# Antibody substitutions against a carboxymuconolactone decarboxylase-like protein

The target is a carboxymuconolactone decarboxylase-like domain-containing protein from Pseudomonadota: MSNAYAIKDLPFLTIETTAGKARSLLESAKRQMGFVPKMYGAMANEPALCEAYASGYAAFRQECRFTPLEQEVIFLAVSHWNGCNYCMAAHSFVADKMSKVPPDVTEAIRDGRPIPDGKLQALAEFTRVMLEKRGRPDETDARAFFAAGYDEKNILGIILAISVKTISNYTNHVFHTPVDEVFQDRVWPSAA

The starting Fv, with VH and VL each numbered sequentially: VH: QVQLVQSGAEVKKPGSSVKVSCKASGYDRTIPAVHWVRQAPGQGLEWMGIIFRWFYIDYYNQRFKGRVTITADESTSTAYMELSSLRSEDTAVYYCARQLNFFSPPGYWGQGTLVTVSS VL: DIVMTQTPLSLSVTPGQPASISCRSSQSFVDKDGYSYLHWYLQKPGQSPQLLIYKVSKRASGVPDRFSGSGSGTDFTLKISRVEAEDVGVYYCMQYDDLLLTFGQGTKLEIK

Structure prediction before any mutation:
């Protein structure tokens, strides 16, 4: 495995160091979040990538018929599968502070253990299967998901979530994005 | 300095709805979270609910039993609170309040909007 | 549900004397980060509430140092070292924990 950065010269952009569309995207991120996450500074080097992420993220949260709790379970499952330290920290923070995910659920996902809630376990497991099988679940893979009360449209929502988190997970990998100060208490893996 | 400017006073009949607006202005119009709080005449402060824009999360005080809806329009920096099925006990001053940041409580408050519900 | 109980509900103070207001929550709300979300507001007559103290003991911008907050667990106190005429109004403690707000019933401060 290479230990060198694939991206060496692109900086983490800020509102003060950008202009045009990149600046507009960072200003929008600040309006919605109250600060500009380091990840957005990385994405804004390619405005198309940043815009696709922001639009898909908003659409997933607003339109795909998952509760805020379920949204974090999906995002944590994807980020855990992809091994993204930044997104594991960020979404652990959101799960704990905003979406009110039970701590034993968040901890189970972070540790790769079964989730102690049958419906949330079915959700996370199907999300993992979609990633592992590259979008080719069979009838058996989907049975538990449907039995837990999810429907076929929910599968399409998970595809959107995977797409959105692939953008952020991969960006953070190639930039080695540092975890923002606000997320520091949830760094992942936990101290070992 | 951020200023929150609310829509003007309203007089409503029982059973109708009211929609109060709250526009952020000034140099920093970011609104990571907006709360709505009301105060009946001679009474204390009563929290009604919150919209949290980054996560598209809204929470409501259960005492309103689904009568309150809070929305926001990023393009105009405006939040809205709609209260339906109005009763005389809903007569109050309605405040919007913005958090300073994720870790701070509401620090910027609107001027208040008097809603009077009478037959 | 968290209930915030303030004592006293009314306080009459001679200018220059100290005042103390207590706030008790029905539950401890120190989160797993060790963070207490207890805050204090003043509503002056005819005005919107204004933040005085946040996170138990931190003064908001522009708040005089005669105001101080303390406490832990379920018991919290706001102190005014020397009351001035401009301090009249209703004082509220408020708990803010993960998007939910609960106010105390208020303490009215008057000048004797």
């Amino acid at each position: 495995m290479s230990n060198a950065y694939a991206i060496k010269d692109l900086p983490f952009l800020t509102i003060e160091t950008t202009a045009g569309k990149a600046r507009s995207l960072l200003e929008s991120a600040k309006r919605q979040m109250g600060f500009v996450p380091k990840m957005y500074g990385a994405m804004a080097n390619e405005p198309a990538l940043c815009e696709a992420y922001a639009s898909g993220y908003a659409a997933f949260r607003q339109e795909c018929r998952f509760t805020p709790l379920e949204q974090e379970v999906i995002f944590l499952a994807v980020s855990h599968w992809n091994g993204c330290n930044y997104c594991m920290a960020a979404h652990s923070f959101v799960a704990d502070k905003m979406s009110k995910v039970p701590p034993d659920v968040t901890e189970a996902i972070r540790d790769g253990r079964p989730i102690p809630d049958g419906k949330l376990q079915a959700l996370a497991e199907f999300t993992r299967v979609m990633l592992e099988k590259r979008g080719r679940p069979d009838e058996t893979d989907a049975r538990a998901f449907f039995a837990a009360g999810y429907d076929e449209k929910n599968i399409l929502g998970i595809i959107l979530a995977i797409s959105v988190k692939t953008i952020s997970n991969y960006t953070n990998h190639v930039f080695h994005t540092p975890v923002d100060e606000v997320f520091q208490d949830r760094v992942w893996p936990s101290a070992a | 300095q951020v200023q929150l400017v609310q829509s003007g006073a309203e007089v409503k009949k029982p059973g109708s709805s009211v929609k109060v607006s709250c526009k952020a202005s000034g140099y920093d119009r970011t609104i990571p979270a907006v709360h709505w709080v009301r105060q009946a005449p001679g009474q204390g402060l009563e929290w009604m609910g919150i919209i949290f824009r980054w996560f598209y999360i809204d929470y409501y005080n259960q005492r309103f039993k689904g009568r309150v809806t809070i929305t926001a329009d990023e393009s105009t920096s405006t939040a809205y609170m709609e209260l339906s099925s109005l009763r005389s006990e809903d007569t109050a001053v309605y405040y919007c309040a913005r958090q300073l940041n994720f870790f701070s409580p509401p620090g910027y408050w609107g001027q208040g909007t008097l809603v009077t519900v009478s037959s | 549900d968290i209930v915030m109980t303030q004592t006293p509900l009314s306080l009459s103070v001679t200018p220059g004397q100290p005042a103390s207001i207590s706030c008790r929550s029905s539950q401890s709300f120190v989160d797993k980060d060790g963070y207490s979300y207890l805050h204090w507001y003043l509503q002056k007559p005819g005005q919107s509430p204004q933040l005085l103290i946040y996170k138990v003991s931190k003064r908001a911008s522009g708040v005089p140092d005669r105001f101080s907050g303390s406490g832990s667990g379920t018991d919290f106190t706001l102190k005014i070292s020397r009351v001035e005429a401009e301090d009249v109004g209703v004082y509220y403690c408020m708990q803010y924990d993960d998007l939910l707000l609960t106010f105390g019933q208020g303490t009215k401060l008057e000048i004797k």

All structures and binding effects here are predicted by computation, not measured in a laboratory.

## CDR-L1 and the surface around target M98

VL D33 forms salt bridges with target K97 and R186 and lies near D185. Does VL D33N compromise binding relative to the parent sequence?

Prediction: Yes, it does, so the parent sequence stays. No reliable pose emerges, but losing a negative charge beside two basic residues is a plausible cause.

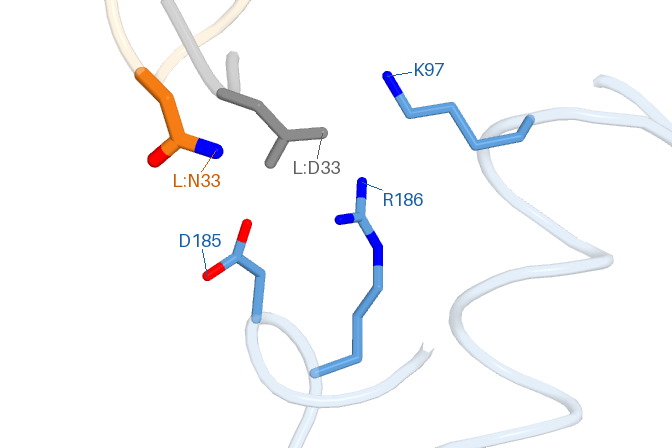
VL D33N overlaid on the parent pose (old side chain gray, new orange), with target K97, D185 and R186 in blue. Throughout, dashed lines are the polar contacts of just the one model drawn; some don't hold up in repeat predictions, and the text doesn't count them.

VH F52 rests against target M98, while VH Y59 hydrogen-bonds to that residue's backbone and touches target K100. Would one anticipate weaker binding from VH F52M/Y59R?

Prediction: Yes, weaker binding is anticipated. The mutant's placement is uncertain. Arginine may repel target K100, though either substitution could be responsible.

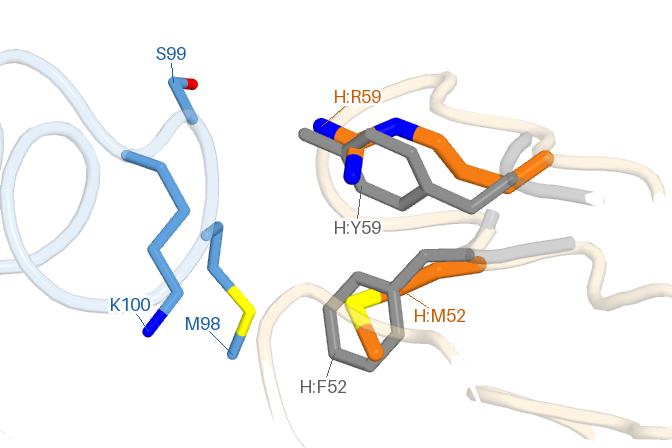
VH F52M/Y59R with target M98, S99 and K100.

Is binding enhanced by VH F52Y, which adds a hydroxyl to the ring touching target M98?

Prediction: No, it is essentially unaltered, and the parent sequence stays. Tyrosine keeps the M98 contact, which may suffice in this setting. Target K100 now meets VL D98 instead of VH Y59.

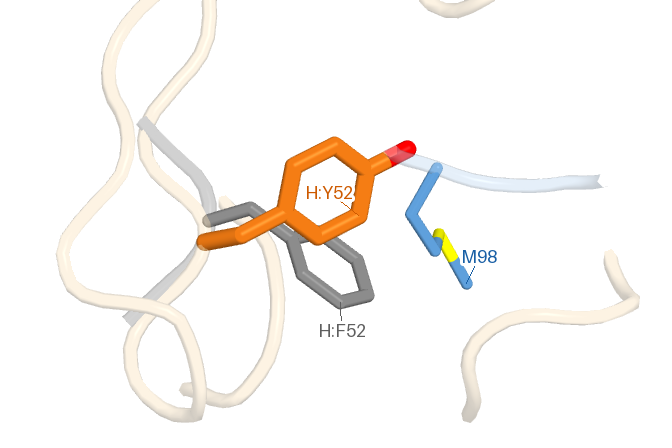
VH F52Y with target M98.

VH I31 shares a backbone hydrogen bond with target R31, and VH Y59 contacts target M98 and K100. Does VH I31Y/Y59K compromise binding?

Prediction: Yes, it compromises it. No dependable structure results. Both mutants with a positive charge at VH 59 fare worse, suggesting repulsion from target K100, but neither isolates that change.

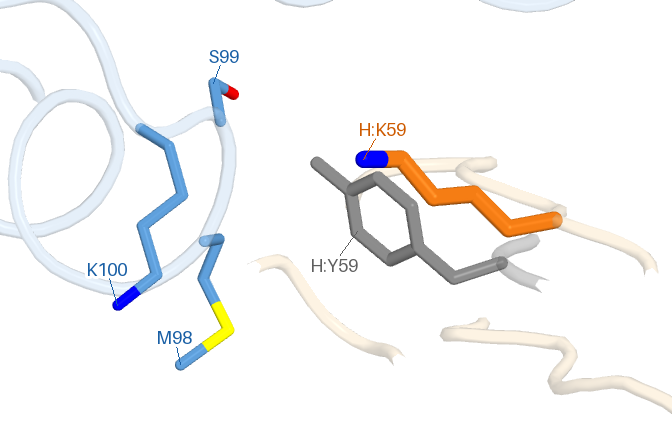
VH Y59K with target M98, S99 and K100.

## The VH loops and their VL neighbours

VH T30 lies against target K30 and R31, and VL L99 against target M98. Would one anticipate VH T30E/VL L99P binding less well than the parent sequence?

Prediction: No, one would anticipate far better binding, and both substitutions enter the parent sequence. The glutamate forms a salt bridge with target R31 and a hydrogen bond to S28, while the proline meets target K100. VH W54 gains target S28 and A29, and VH F55 gains target M33, although VH Y59 loses its hydrogen bond. Charge pairing and closer seating probably help, but neither substitution can be credited alone.

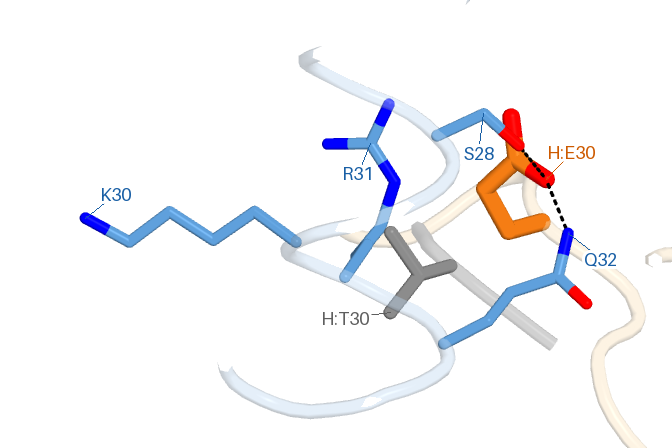
VH T30E with target S28, K30, R31 and Q32.

VH F52 and F55 both touch target M98, and the latter also contacts target M33, V94 and R61. Is binding enhanced by VH F52L/F55R?

Prediction: No, it is greatly diminished. The complex cannot be modelled with confidence. Removing two rings and bringing a charge into a largely hydrophobic patch is probably costly.

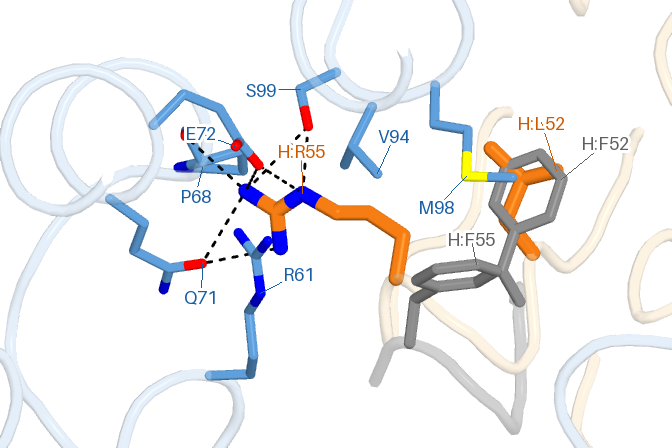
VH F52L/F55R with target residues including R61, V94 and M98.

VH D28 forms a salt bridge with target R31, while VL D33 now merely lies near target D185. Does VH D28Q/VL D33Q compromise binding?

Prediction: Yes, severely. VH Q28 touches target R31 without the salt bridge, and VL Q33 only grazes target E181. VL D97 also loses a salt bridge to target K100. Reduced charge complementarity is a likely cause.

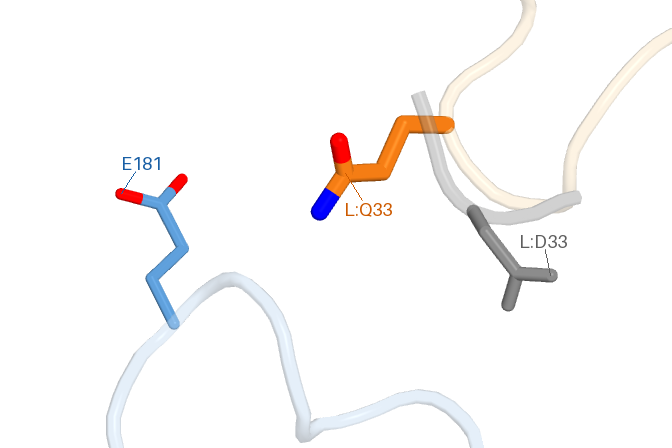
VL D33Q with target E181, the parent overlaid on the mutant's pose.

VH W54 nestles among target L25, S28, A29, Q32 and Y40, whereas VL Y35 has no consistent partner. Would one anticipate weaker binding from VH W54L/VL Y35D?

Prediction: Yes, much weaker binding is anticipated. No clear pose emerges. Leucine probably cannot fill the space that tryptophan occupies, though the aspartate may also contribute.

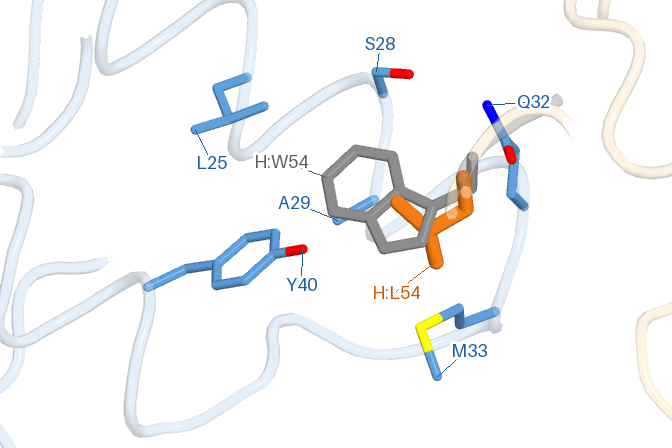
VH W54L with target L25, S28, A29, Q32, M33 and Y40.

Is binding enhanced by VL D33F, which removes the negative charge near target D185?

Prediction: No, it is sharply diminished. The binding geometry is unresolved. As with the amide replacements, the loss suggests that an acid suits this region despite the neighbouring like charge.

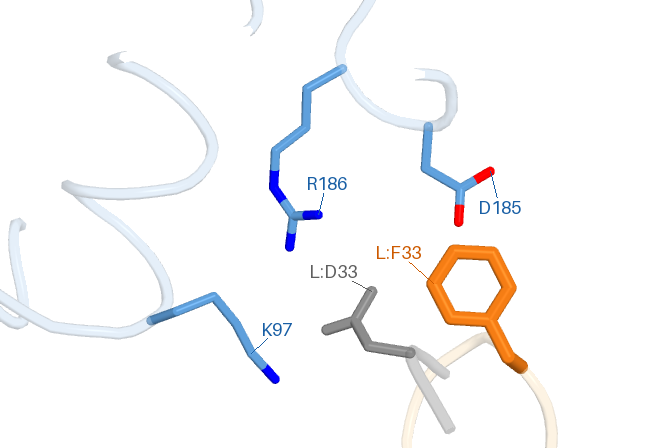
VL D33F overlaid on the parent pose, with target K97, D185 and R186.

## Around target F93, D96 and M98

VH F102 presses against target F93 and M98 and shares a backbone hydrogen bond with target Q32. Does VH F102I compromise binding?

Prediction: No, it is a large improvement and joins the parent sequence. Isoleucine keeps both hydrophobic contacts, without the hydrogen bond. VL D97 gains a backbone hydrogen bond with target K100, while VL D98 and P99 release target K97 and K100, respectively. The smaller, branched side chain may fit better, though the contacts do not explain so large a gain.

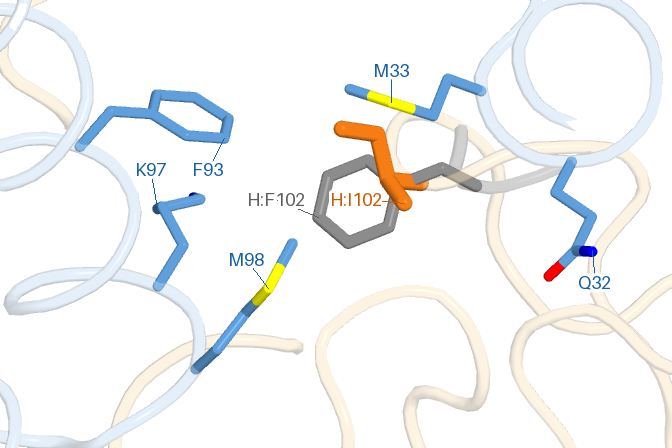
VH F102I with target Q32, M33, F93, K97 and M98.

VL K32 forms a salt bridge with target D96 but also lies against positively charged R186. Would one anticipate weaker binding from VL K32M?

Prediction: Yes, far weaker binding is anticipated. The mutant has no trustworthy pose. The salt bridge presumably matters more than any relief from repulsion.

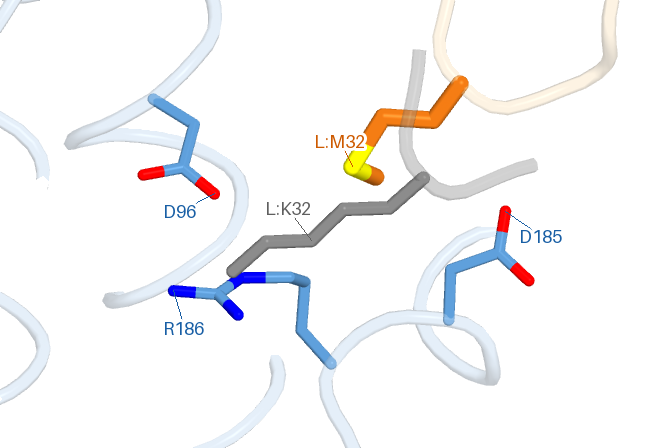
VL K32M with target D96, D185 and R186.

With VH F52 touching target M98 and VL K32 paired with target D96, is binding enhanced by VH F52Y/VL K32S?

Prediction: No, it is greatly diminished. Tyrosine retains target M98, and serine hydrogen-bonds to target D185. The missing salt bridge may matter, but the tyrosine cannot be ruled out.

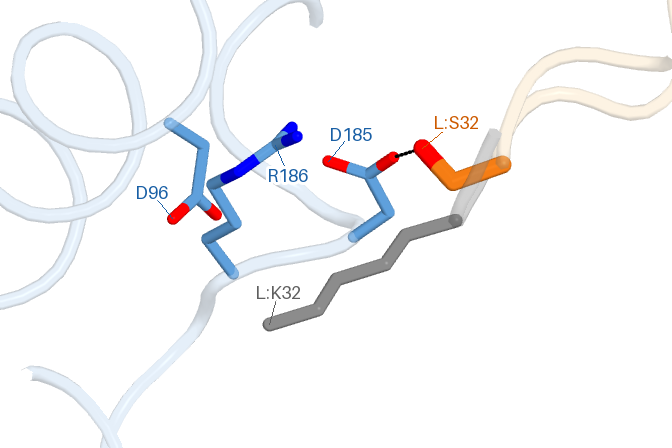
VL K32S with target D96, D185 and R186.

Does VH F52Y alone, again changing the ring beside target M98, compromise binding relative to the current parent sequence?

Prediction: Yes, severely, although it is neutral in the starting sequence. The M98 contact persists, but VL D97 and L100 lose target K100 as VL D98 engages target K97 and K100. These shifts do not clearly explain the loss, and tolerance for the hydroxyl apparently depends on the surrounding sequence.

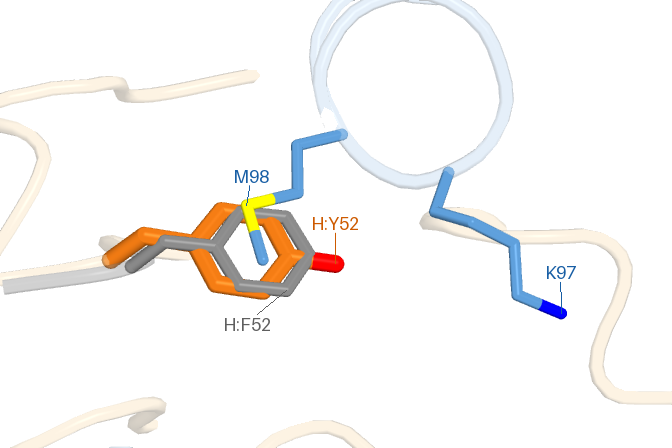
VH F52Y with target K97 and M98.

## CDR-H1 and CDR-L1

VH P32 touches target Q32, and VH W54 contacts target L25, S28, A29, Q32, M33 and Y40. Would one anticipate VH P32R/W54F binding less well?

Prediction: Yes, much weaker binding is anticipated. Arginine hydrogen-bonds to the backbone of target R31, while phenylalanine reaches only target Q32. Lost packing may contribute, but the two effects are entangled.

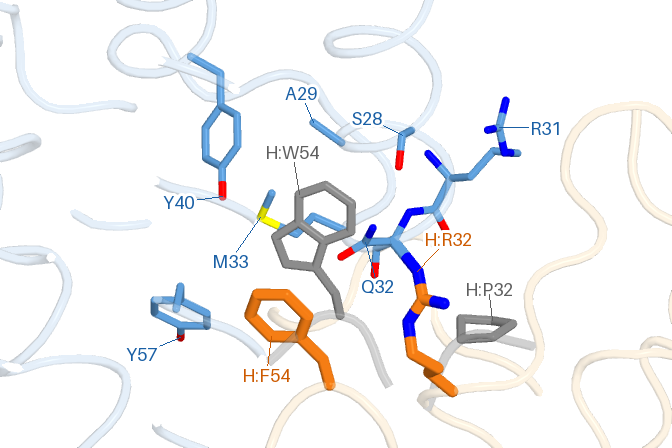
VH P32R/W54F with target residues including R31, Q32, M33 and Y40.

Is binding enhanced by VH P32R alone, replacing the proline beside target Q32?

Prediction: No, it is sharply diminished. The hydrogen bond forms again, but arginine sits near the positive charge of target R31, which loses its packing against VH E30. Repulsion or the loss of proline's rigidity may outweigh the new bond.

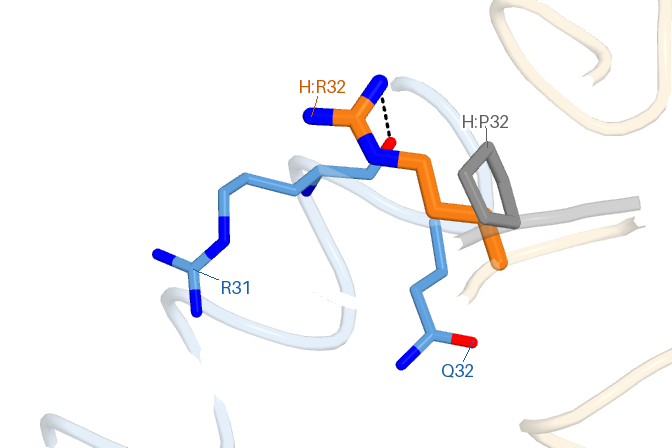
VH P32R with target R31 and Q32.

VL Y35 still has no consistent partner, and VH P32 touches target Q32. Does VH P32R/VL Y35N compromise binding?

Prediction: Yes, greatly. Arginine again approaches target R31. VL D31 loses its salt bridges to target K97 and R186, and VL K32 switches from target D96 to D185. The arginine could account for the loss by itself, leaving asparagine's role unclear.

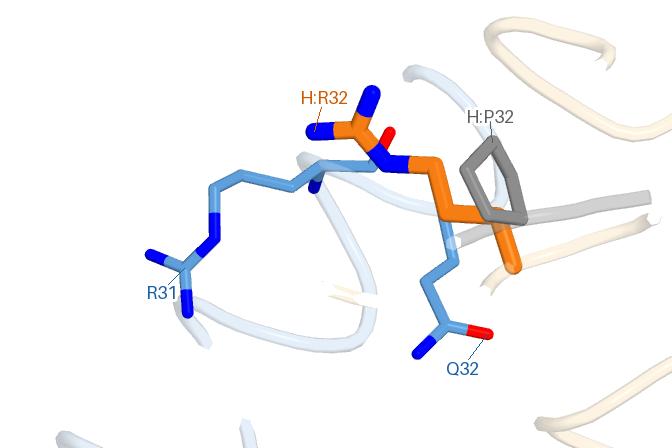
VH P32R beside target R31 and Q32.

VL D33 now only brushes target D185. Would one anticipate weaker binding from VL D33F in this parent sequence?

Prediction: Yes, far weaker binding is anticipated. Phenylalanine lies against target D185 and R186, but R186 loses its salt bridge with VL D31 and its packing with VL K32. The ring seems to disrupt a charged network worth more than the added contact.

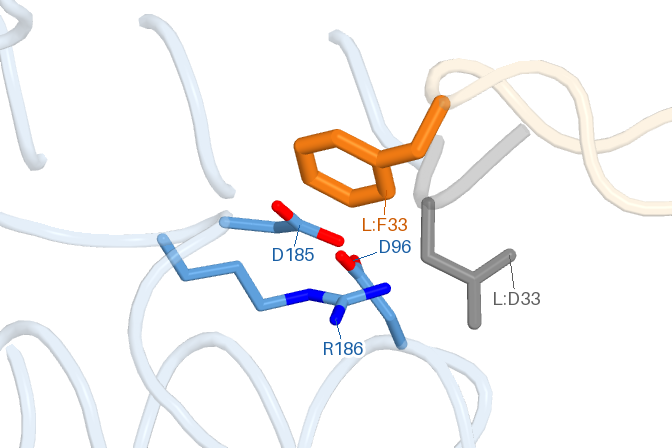
VL D33F with target D96, D185 and R186, the parent overlaid on the mutant's pose.

## The whole interface

The best design, predicted to bind far better than the start, carries VH T30E/F102I and VL L99P: VH: QVQLVQSGAEVKKPGSSVKVSCKASGYDREIPAVHWVRQAPGQGLEWMGIIFRWFYIDYYNQRFKGRVTITADESTSTAYMELSSLRSEDTAVYYCARQLNIFSPPGYWGQGTLVTVSS VL: DIVMTQTPLSLSVTPGQPASISCRSSQSFVDKDGYSYLHWYLQKPGQSPQLLIYKVSKRASGVPDRFSGSGSGTDFTLKISRVEAEDVGVYYCMQYDDPLLTFGQGTKLEIK

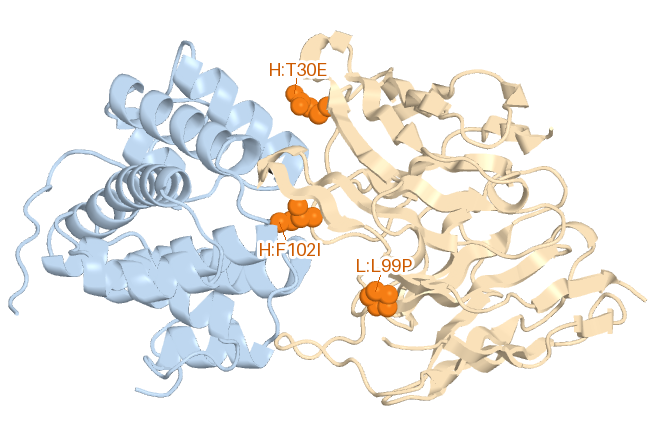
The final complex, with the target pale blue, the binder pale orange and substituted side chains as orange spheres.

The predictions favor a hydrophobic centre: VH F52, F55, I57 and I102 around target M98, VH F103 against target F93 and V182, and the broad ring of VH W54 among target L25, A29 and Y40. At VH 102, isoleucine is preferred to phenylalanine.

Around this centre they favor complementary charges: VH E30 (tested only together with VL P99) for target R31, VL D31 for target K97 and R186, and VL K32 for target D96. Aspartate is also preferred at VL 33, despite its slight direct contact.

They disfavor arginine at VH 32, neutral residues at VL 32 or 33 and, in the final design, tyrosine at VH 52. On the weaker evidence of paired substitutions, they also discourage shrinking VH W54 or placing positive charges at VH 55 or 59.